Biochemist: The target is a helix-turn-helix protein from Chitinophaga.

Target sequence: MNDEQKKKFLALVSDKTSSFEERVTFRTENKAWLAKSGALATKIIIFLDAHKITQKELAERLGISPQQVNKILQGQENMTLQTITAIETALNIELIKVVSNPVPRAAINKNSDHA

Starting minibinder: MKDLKIKDVELRSYEKDGKSYMEGFLLDSDGKEYYFDLGEAPPMPPTRTKKLAIKALKEAIKKVKNPDTKFVLEMMLELAKELPDD

A model of the two together, with the target as the first chain:
């Protein structure tokens, strides 16, 4: 990005404040499980869109508020096994299963020291 | 000045008054936050990885007609490509 592009880009920033740094920090500190929550949320959103099911309809099937469904589908929340299986039942889909042959992961997951 | 360096990017949608909107977030290497209202768009999952952000940015660039929004998305894409791999 050259200097003219940078000036134009920064001029198009909205005045609204955000809490994005806080969300990024939380994701960095909780990367492994938030990656799974995000992947689950993604699959659920794609399924709902493909089948014309609204978040309100999912909330009705689950017996929770539409606001709670929205929180789940932002993928920033610890999605419990109870919540995952309730969604599987409500949509008649499979979202998770235990791998049949767990294997050791290769090295490095974060800045942690290990092989 | 030097190129803007970011350490994260996110696109996500939200619903307001029955309509879906896209919004973009950047976090630079100094911890400064940047927010973009990217207009009405179909619902999408939040982009939580470099790969997902790049995919969503490319798709949005194809569909958007507003030239300022398209420019913002193109610049966000260039910045996102410089992030560490997932």

Structural biologist: All the structures and binding effects here are predicted by computation, and none is measured.

Biochemist: What does E78M do, in the binder's second helix?

Structural biologist: Predicted affinity increases, and this candidate becomes the parent. Glutamate has no stable partner, whereas methionine rests against target M1, plausibly extending the hydrophobic contact made by binder M75 and L79.

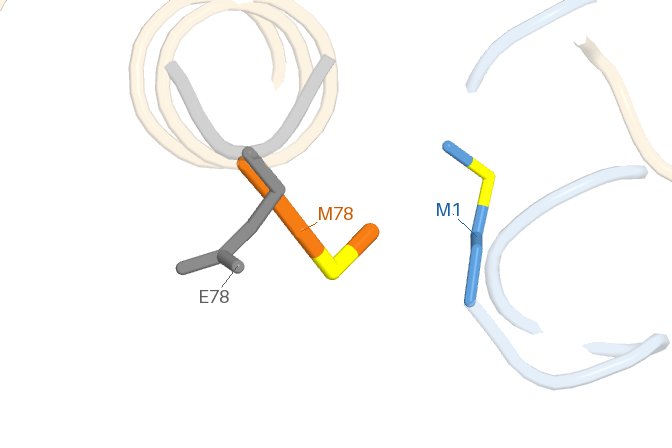
E78M beside target M1, with the old side chain gray, the new one orange and target residues blue. Dashes in these pictures mark polar contacts in a single prediction; the text goes by what most predictions agree on, which may be fewer bonds.

Biochemist: What about D3W and R48I in loops, with D37Q in the third strand?

Structural biologist: The modelled interface deteriorates sharply. Tryptophan reaches target M1, K6, F9 and L10, but binder L4 loses F9. Isoleucine lacks arginine's hydrogen bonds to the backbone of target L34 and G75, while position 37 remains marginal. No single mutation can be blamed.

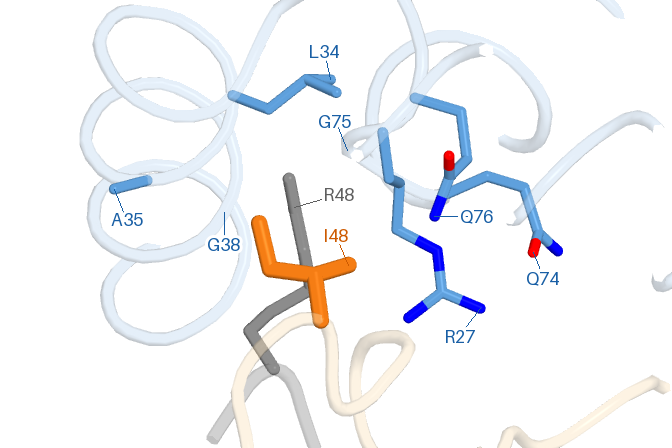
R48I with target R27, L34, G75 and nearby residues.

Biochemist: And D3P with Y35N?

Structural biologist: That is a much poorer predicted binder. Position 3 still only grazes target K6. Asparagine keeps the third strand's backbone hydrogen bonding to target S14 but loses the ring's packing against S14 and K16, a possible cause.

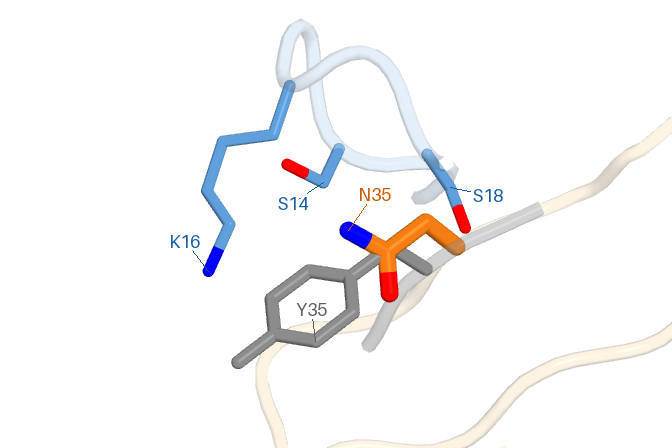
Y35N with target S14, K16 and S18.

Biochemist: How do R12N and F25E fare, in the first and second strands?

Structural biologist: Predicted affinity falls steeply. Asparagine removes a positive charge near target R23 but gives up contact with Q74. Glutamate trades phenylalanine's broad packing for a hydrogen bond to target S18 and a salt bridge to R23, still touching F20. Better charge matching evidently isn't enough.

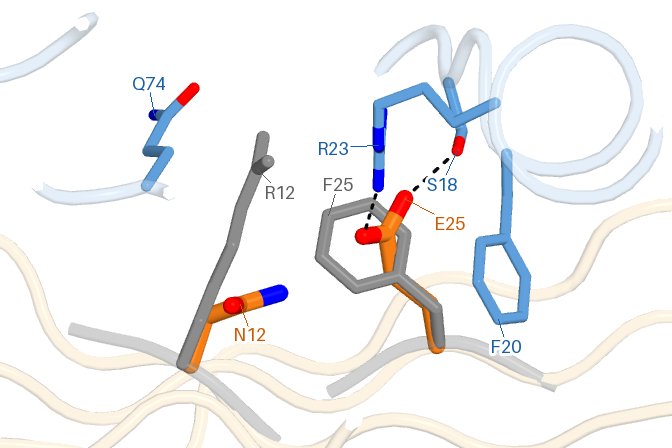
F25E and R12N with target S18, F20, R23 and Q74.

Biochemist: What about D3E alone?

Structural biologist: It is predicted to be harmless, with no gain, so the parent stays. Either acid merely brushes target K6.

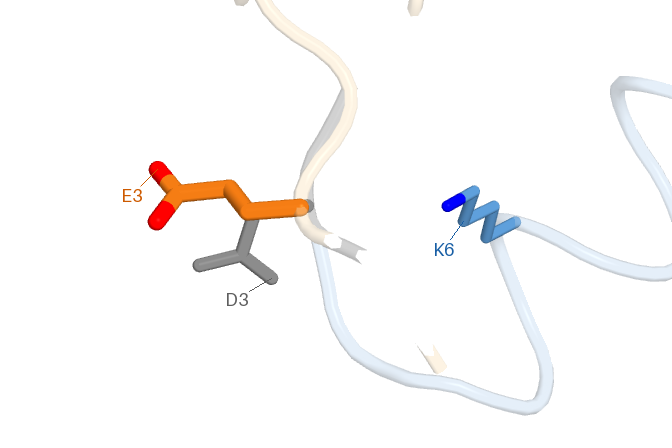
D3E beside target K6.

Biochemist: And F25V?

Structural biologist: We expect a far weaker binder. Phenylalanine lies against target S18, F20 and R23, while valine holds none of them. The binder shifts, and its D8 and E10 lose F20, suggesting that the large ring helps seat the sheet.

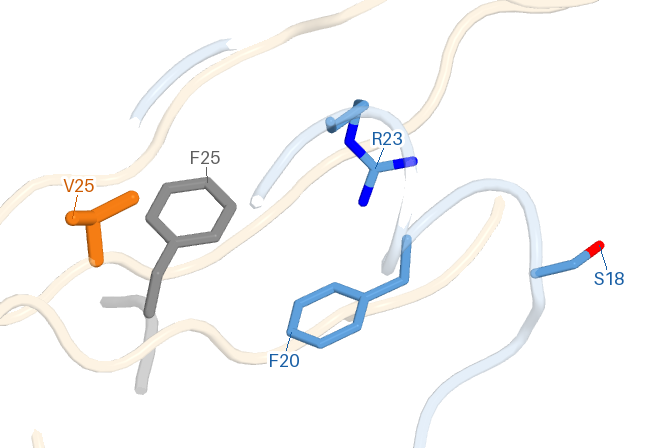
F25V with target S18, F20 and R23.

Biochemist: What happens with E15Y, in the first strand?

Structural biologist: The modelled interface deteriorates badly. Glutamate touches target T54 and Q55 and hydrogen-bonds to the backbone of Q55 and K56. Tyrosine lies against Q55 and P66 without those bonds, so a carboxylate probably suits this backbone better.

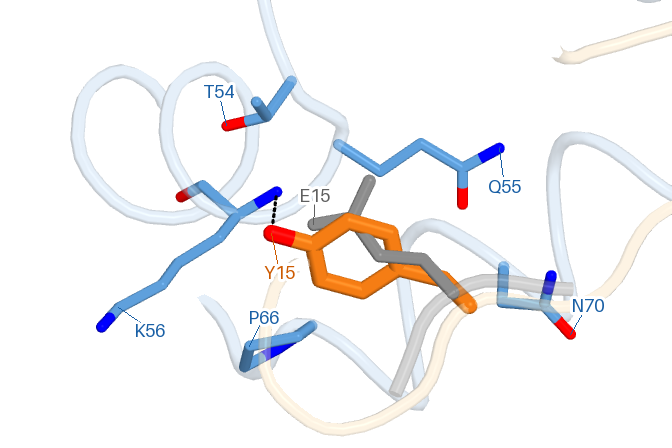
E15Y with target T54, Q55, K56, P66 and N70.

Biochemist: Suppose we combine M1D, D8E and E33H?

Structural biologist: Together they are predicted to be very harmful. The binder's first residue lets go of target K6 and K7, and its strand residue 8 exchanges F20 and V24 for a salt bridge with R27. Histidine touches target F20 and V24 but loses glutamate's hydrogen bonds to S18 and the backbone of F20 and E21. The whole binder moves, obscuring individual effects.

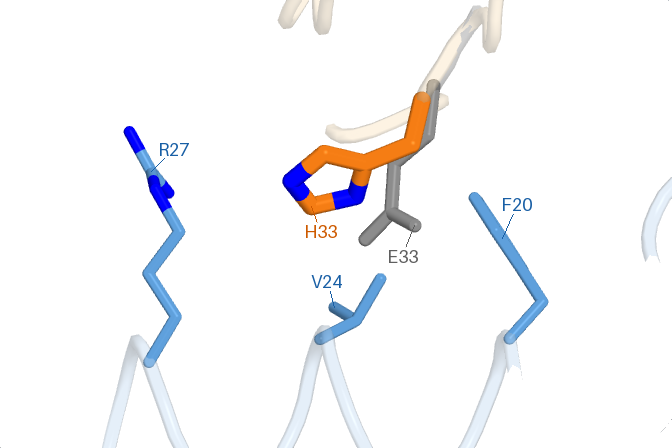
E33H with target F20, V24 and R27, the old binder overlaid on the new pose.

Biochemist: What about the loop mutations D3R and P45L?

Structural biologist: Predicted affinity decreases greatly. Arginine, like aspartate, scarcely meets target K6. Leucine retains target I45 but loses proline's contact with T42, and the binder's first strand loses bonds to Q55 and Q74. A less rigid loop might contribute.

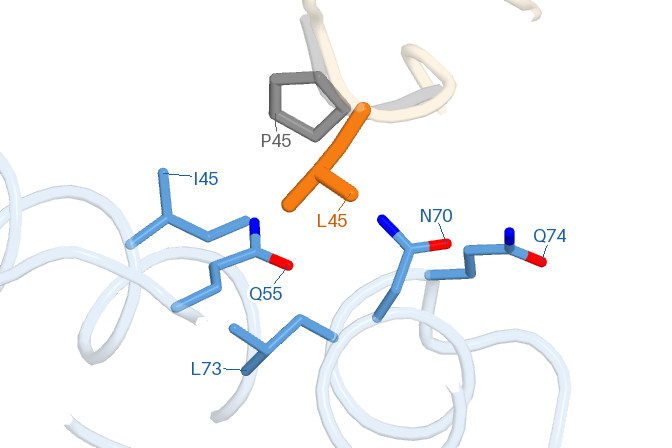
P45L with target I45, Q55, N70, L73 and Q74, the old binder overlaid on the new pose.

Biochemist: And M44F in that loop, with L52E in the first helix?

Structural biologist: This is a better predicted binder and becomes the parent. Position 44 only skims target I45 either way, and 52 has no lasting contact. Binder D37, P46 and R48 gain contacts with target S14, A41 and L34 respectively, so the benefit may be indirect.

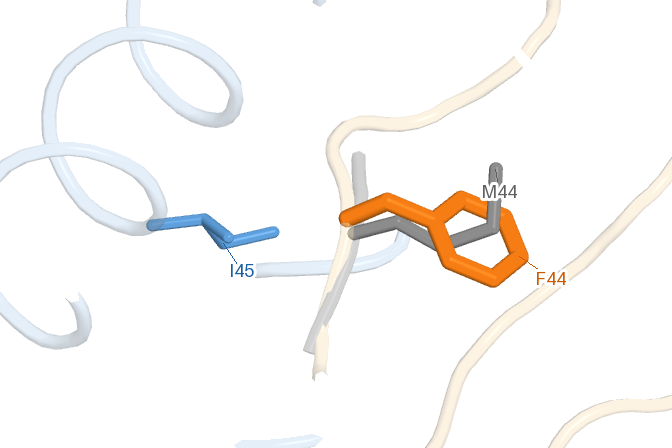
M44F beside target I45.

Biochemist: What does D37E do?

Structural biologist: Predicted affinity is essentially unchanged, and it isn't kept. The longer acid forms a salt bridge with target K16 but loses the backbone hydrogen bond to S14, perhaps an even exchange.

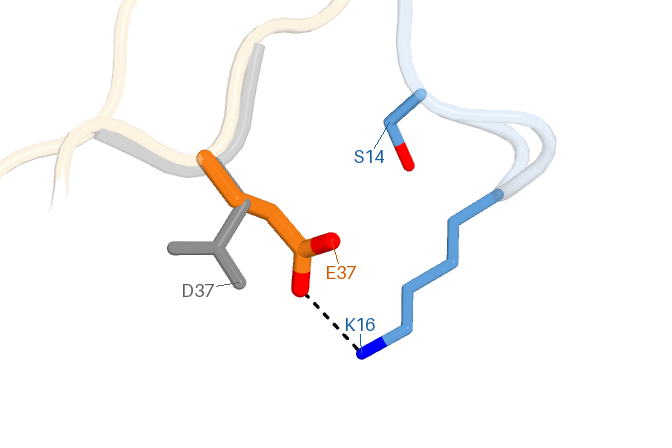
D37E with target S14 and K16.

Biochemist: How about D8P with R12K?

Structural biologist: We expect a much weaker binder, with no reliable placement on the target. In the parent, D8 meets target F20 and V24, and R12 hydrogen-bonds to Q74. Proline may distort the strand, and lysine may not reproduce arginine's bonding.

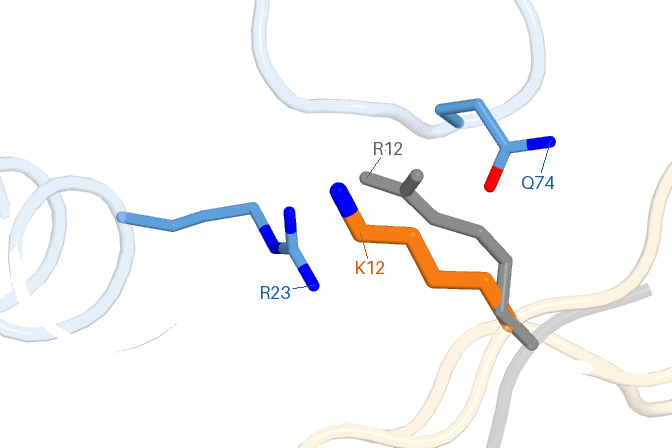
R12K with target R23 and Q74, the candidate overlaid on the parent's pose.

Biochemist: And D3Y with E23G, the latter in the second strand?

Structural biologist: The pair is predicted to be severely harmful, leaving the binding position uncertain. The old contacts don't explain it, since D3 only brushes target M1 and K6, and E23 hardly reaches K16. Glycine might destabilize the sheet.

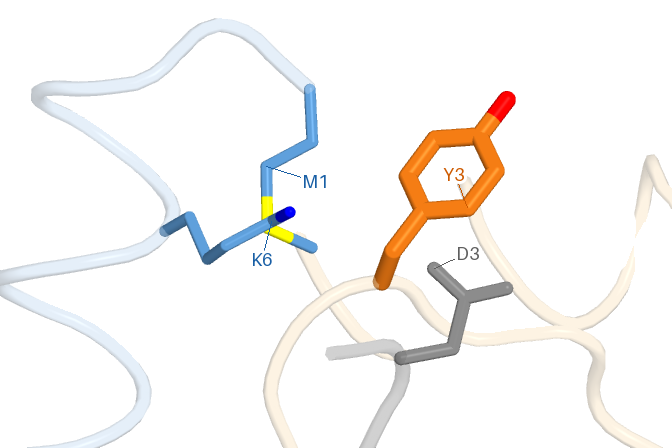
D3Y with target M1 and K6.

Biochemist: What about the strand mutations E10R and L27I?

Structural biologist: Predicted affinity drops sharply, and no convincing complex emerges. Binder E10 pairs with target R23 and R27, which would probably repel arginine. Isoleucine's branching could also disturb leucine's fit against target F20, E21 and V24.

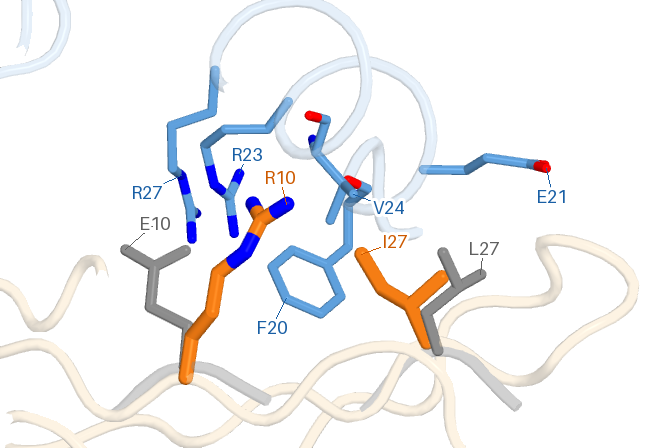
E10R and L27I with target F20, E21, R23, V24 and R27, the candidate overlaid on the parent's pose.

Biochemist: And D8E by itself?

Structural biologist: It gives a far poorer predicted binder. Aspartate nestles against target F20 and V24, but glutamate finds no stable contact. The binder shifts and its E10 loses F20 and R23, so length seems to matter even with the charge conserved.

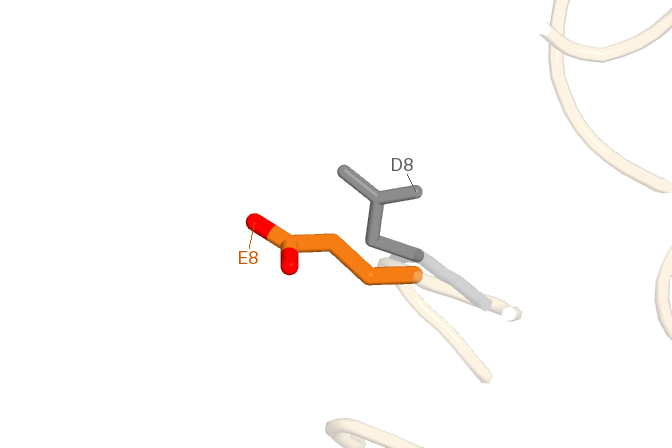
D8E, with the old binder overlaid on the new pose and no target residue close enough to draw.

Biochemist: What if D3E, D37E and F44M come together?

Structural biologist: The modelled interface improves, making this the parent. E37 now both hydrogen-bonds to target S14 and forms a salt bridge with K16. Positions 3 and 44 remain peripheral, though binder P45 gains contact with target I45. Each acid swap is neutral alone in an earlier parent, and the return to methionine isn't isolated, so credit goes to the combination.

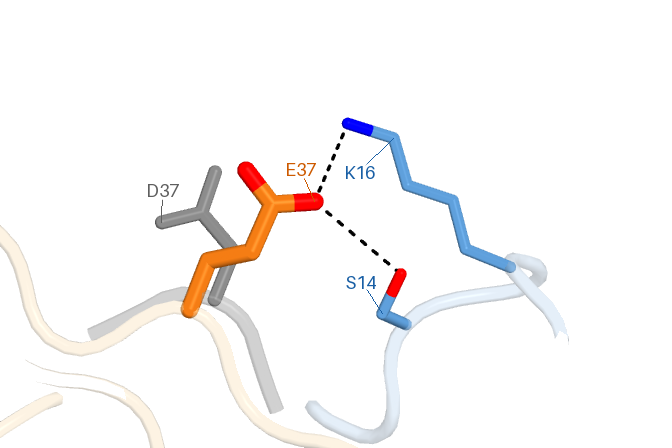
D37E with target S14 and K16.

Biochemist: How do Y35F, P45T and M76Y fare?

Structural biologist: They are predicted to be strongly harmful together. Without its hydroxyl, ring 35 keeps target S14 and K16 but loses S18. Threonine keeps target T42 but loses I45, while helix residue 76 still meets F9. Any of the three could contribute.

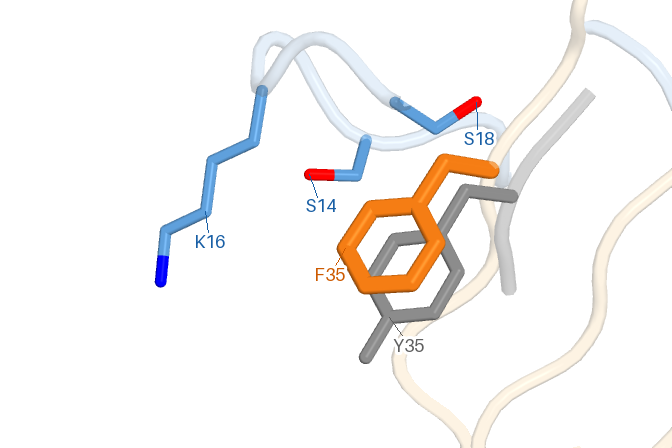
Y35F with target S14, K16 and S18.

Biochemist: And M1Y with E10L?

Structural biologist: Expect a much weaker binder, without a dependable pose. Tyrosine replaces the methionine lying against target K6 and K7. Leucine cannot form glutamate's salt bridges with target R23 and R27, a plausible though unisolated cause.

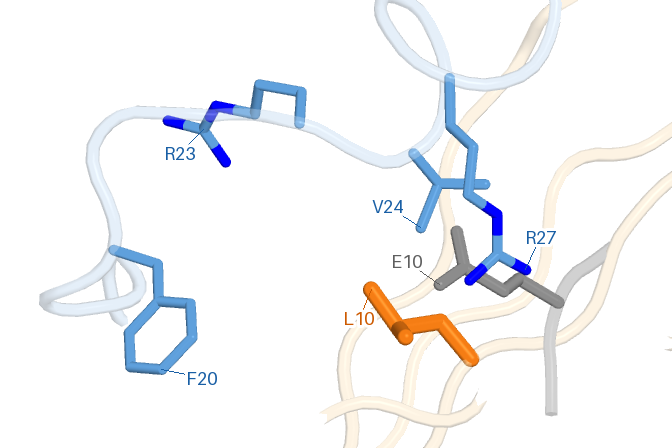
E10L with target F20, R23, V24 and R27.

Biochemist: What about V9Y, E15Y and L26G, all in strands?

Structural biologist: Predicted affinity decreases substantially. Position 9 stays at the fringe of target F20, and glycine removes leucine's packing against F9. Y15 touches target Q55 and N70 but again lacks glutamate's backbone bonds, echoing its poor result alone.

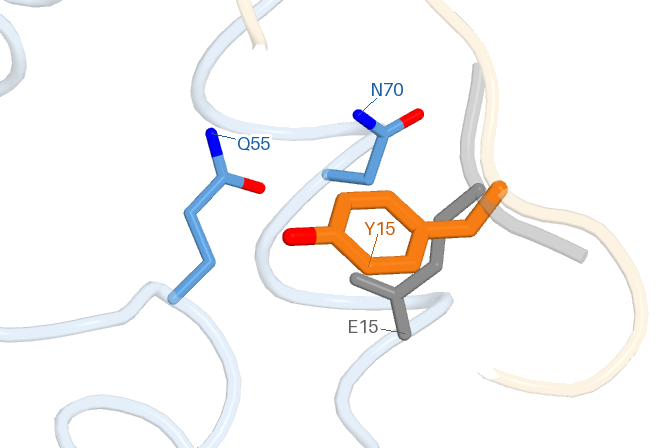
E15Y with target Q55 and N70, the old binder overlaid on the new pose.

Biochemist: Which design comes out best overall?

Structural biologist: The one carrying D3E, D37E, L52E and E78M, with M44 restored. Its interface is confidently modelled, and it is expected to be a far stronger binder than the start.

Final sequence: MKELKIKDVELRSYEKDGKSYMEGFLLDSDGKEYYFELGEAPPMPPTRTKKEAIKALKEAIKKVKNPDTKFVLEMMLMLAKELPDD

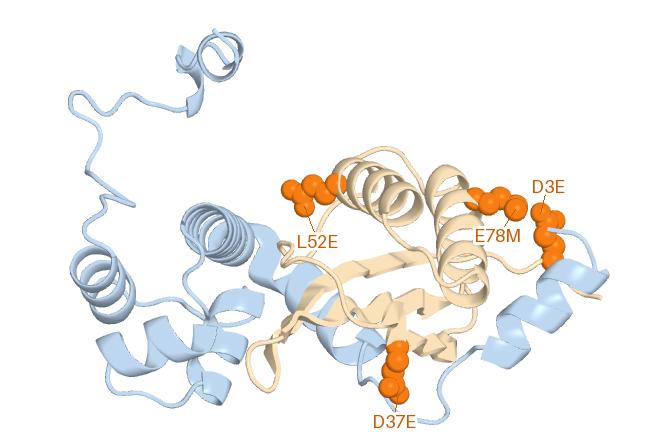
The final complex, with the target pale blue, the binder pale orange and side chains that differ from the start as orange spheres.

Biochemist: So what does this target want from a binder?

Structural biologist: The predictions favor hydrophobic cover over target M1, F9, L12 and V13, supplied by binder L4, L26, Y34, F36 and the second helix, including M78. Around target F20, they favor a large ring at binder 25 and short aspartate at 8, alongside L27.

The preferred designs also keep acids at binder 10, for target R23 and R27, at 15 and 33, for the target's backbone, and at 37, for K16. Y35 pairs with target S14, P45 meets T42 and I45, and R12 and R48 reach the region from Q74 to Q76. Most of those preferences rest on combined mutations, so they are less certain.

The clearest things to avoid are shrinking F25 to valine, lengthening D8 and replacing E15 with tyrosine. Proline or glycine in the strands also looks risky, and a new salt bridge is no guarantee of higher predicted affinity when existing packing is lost.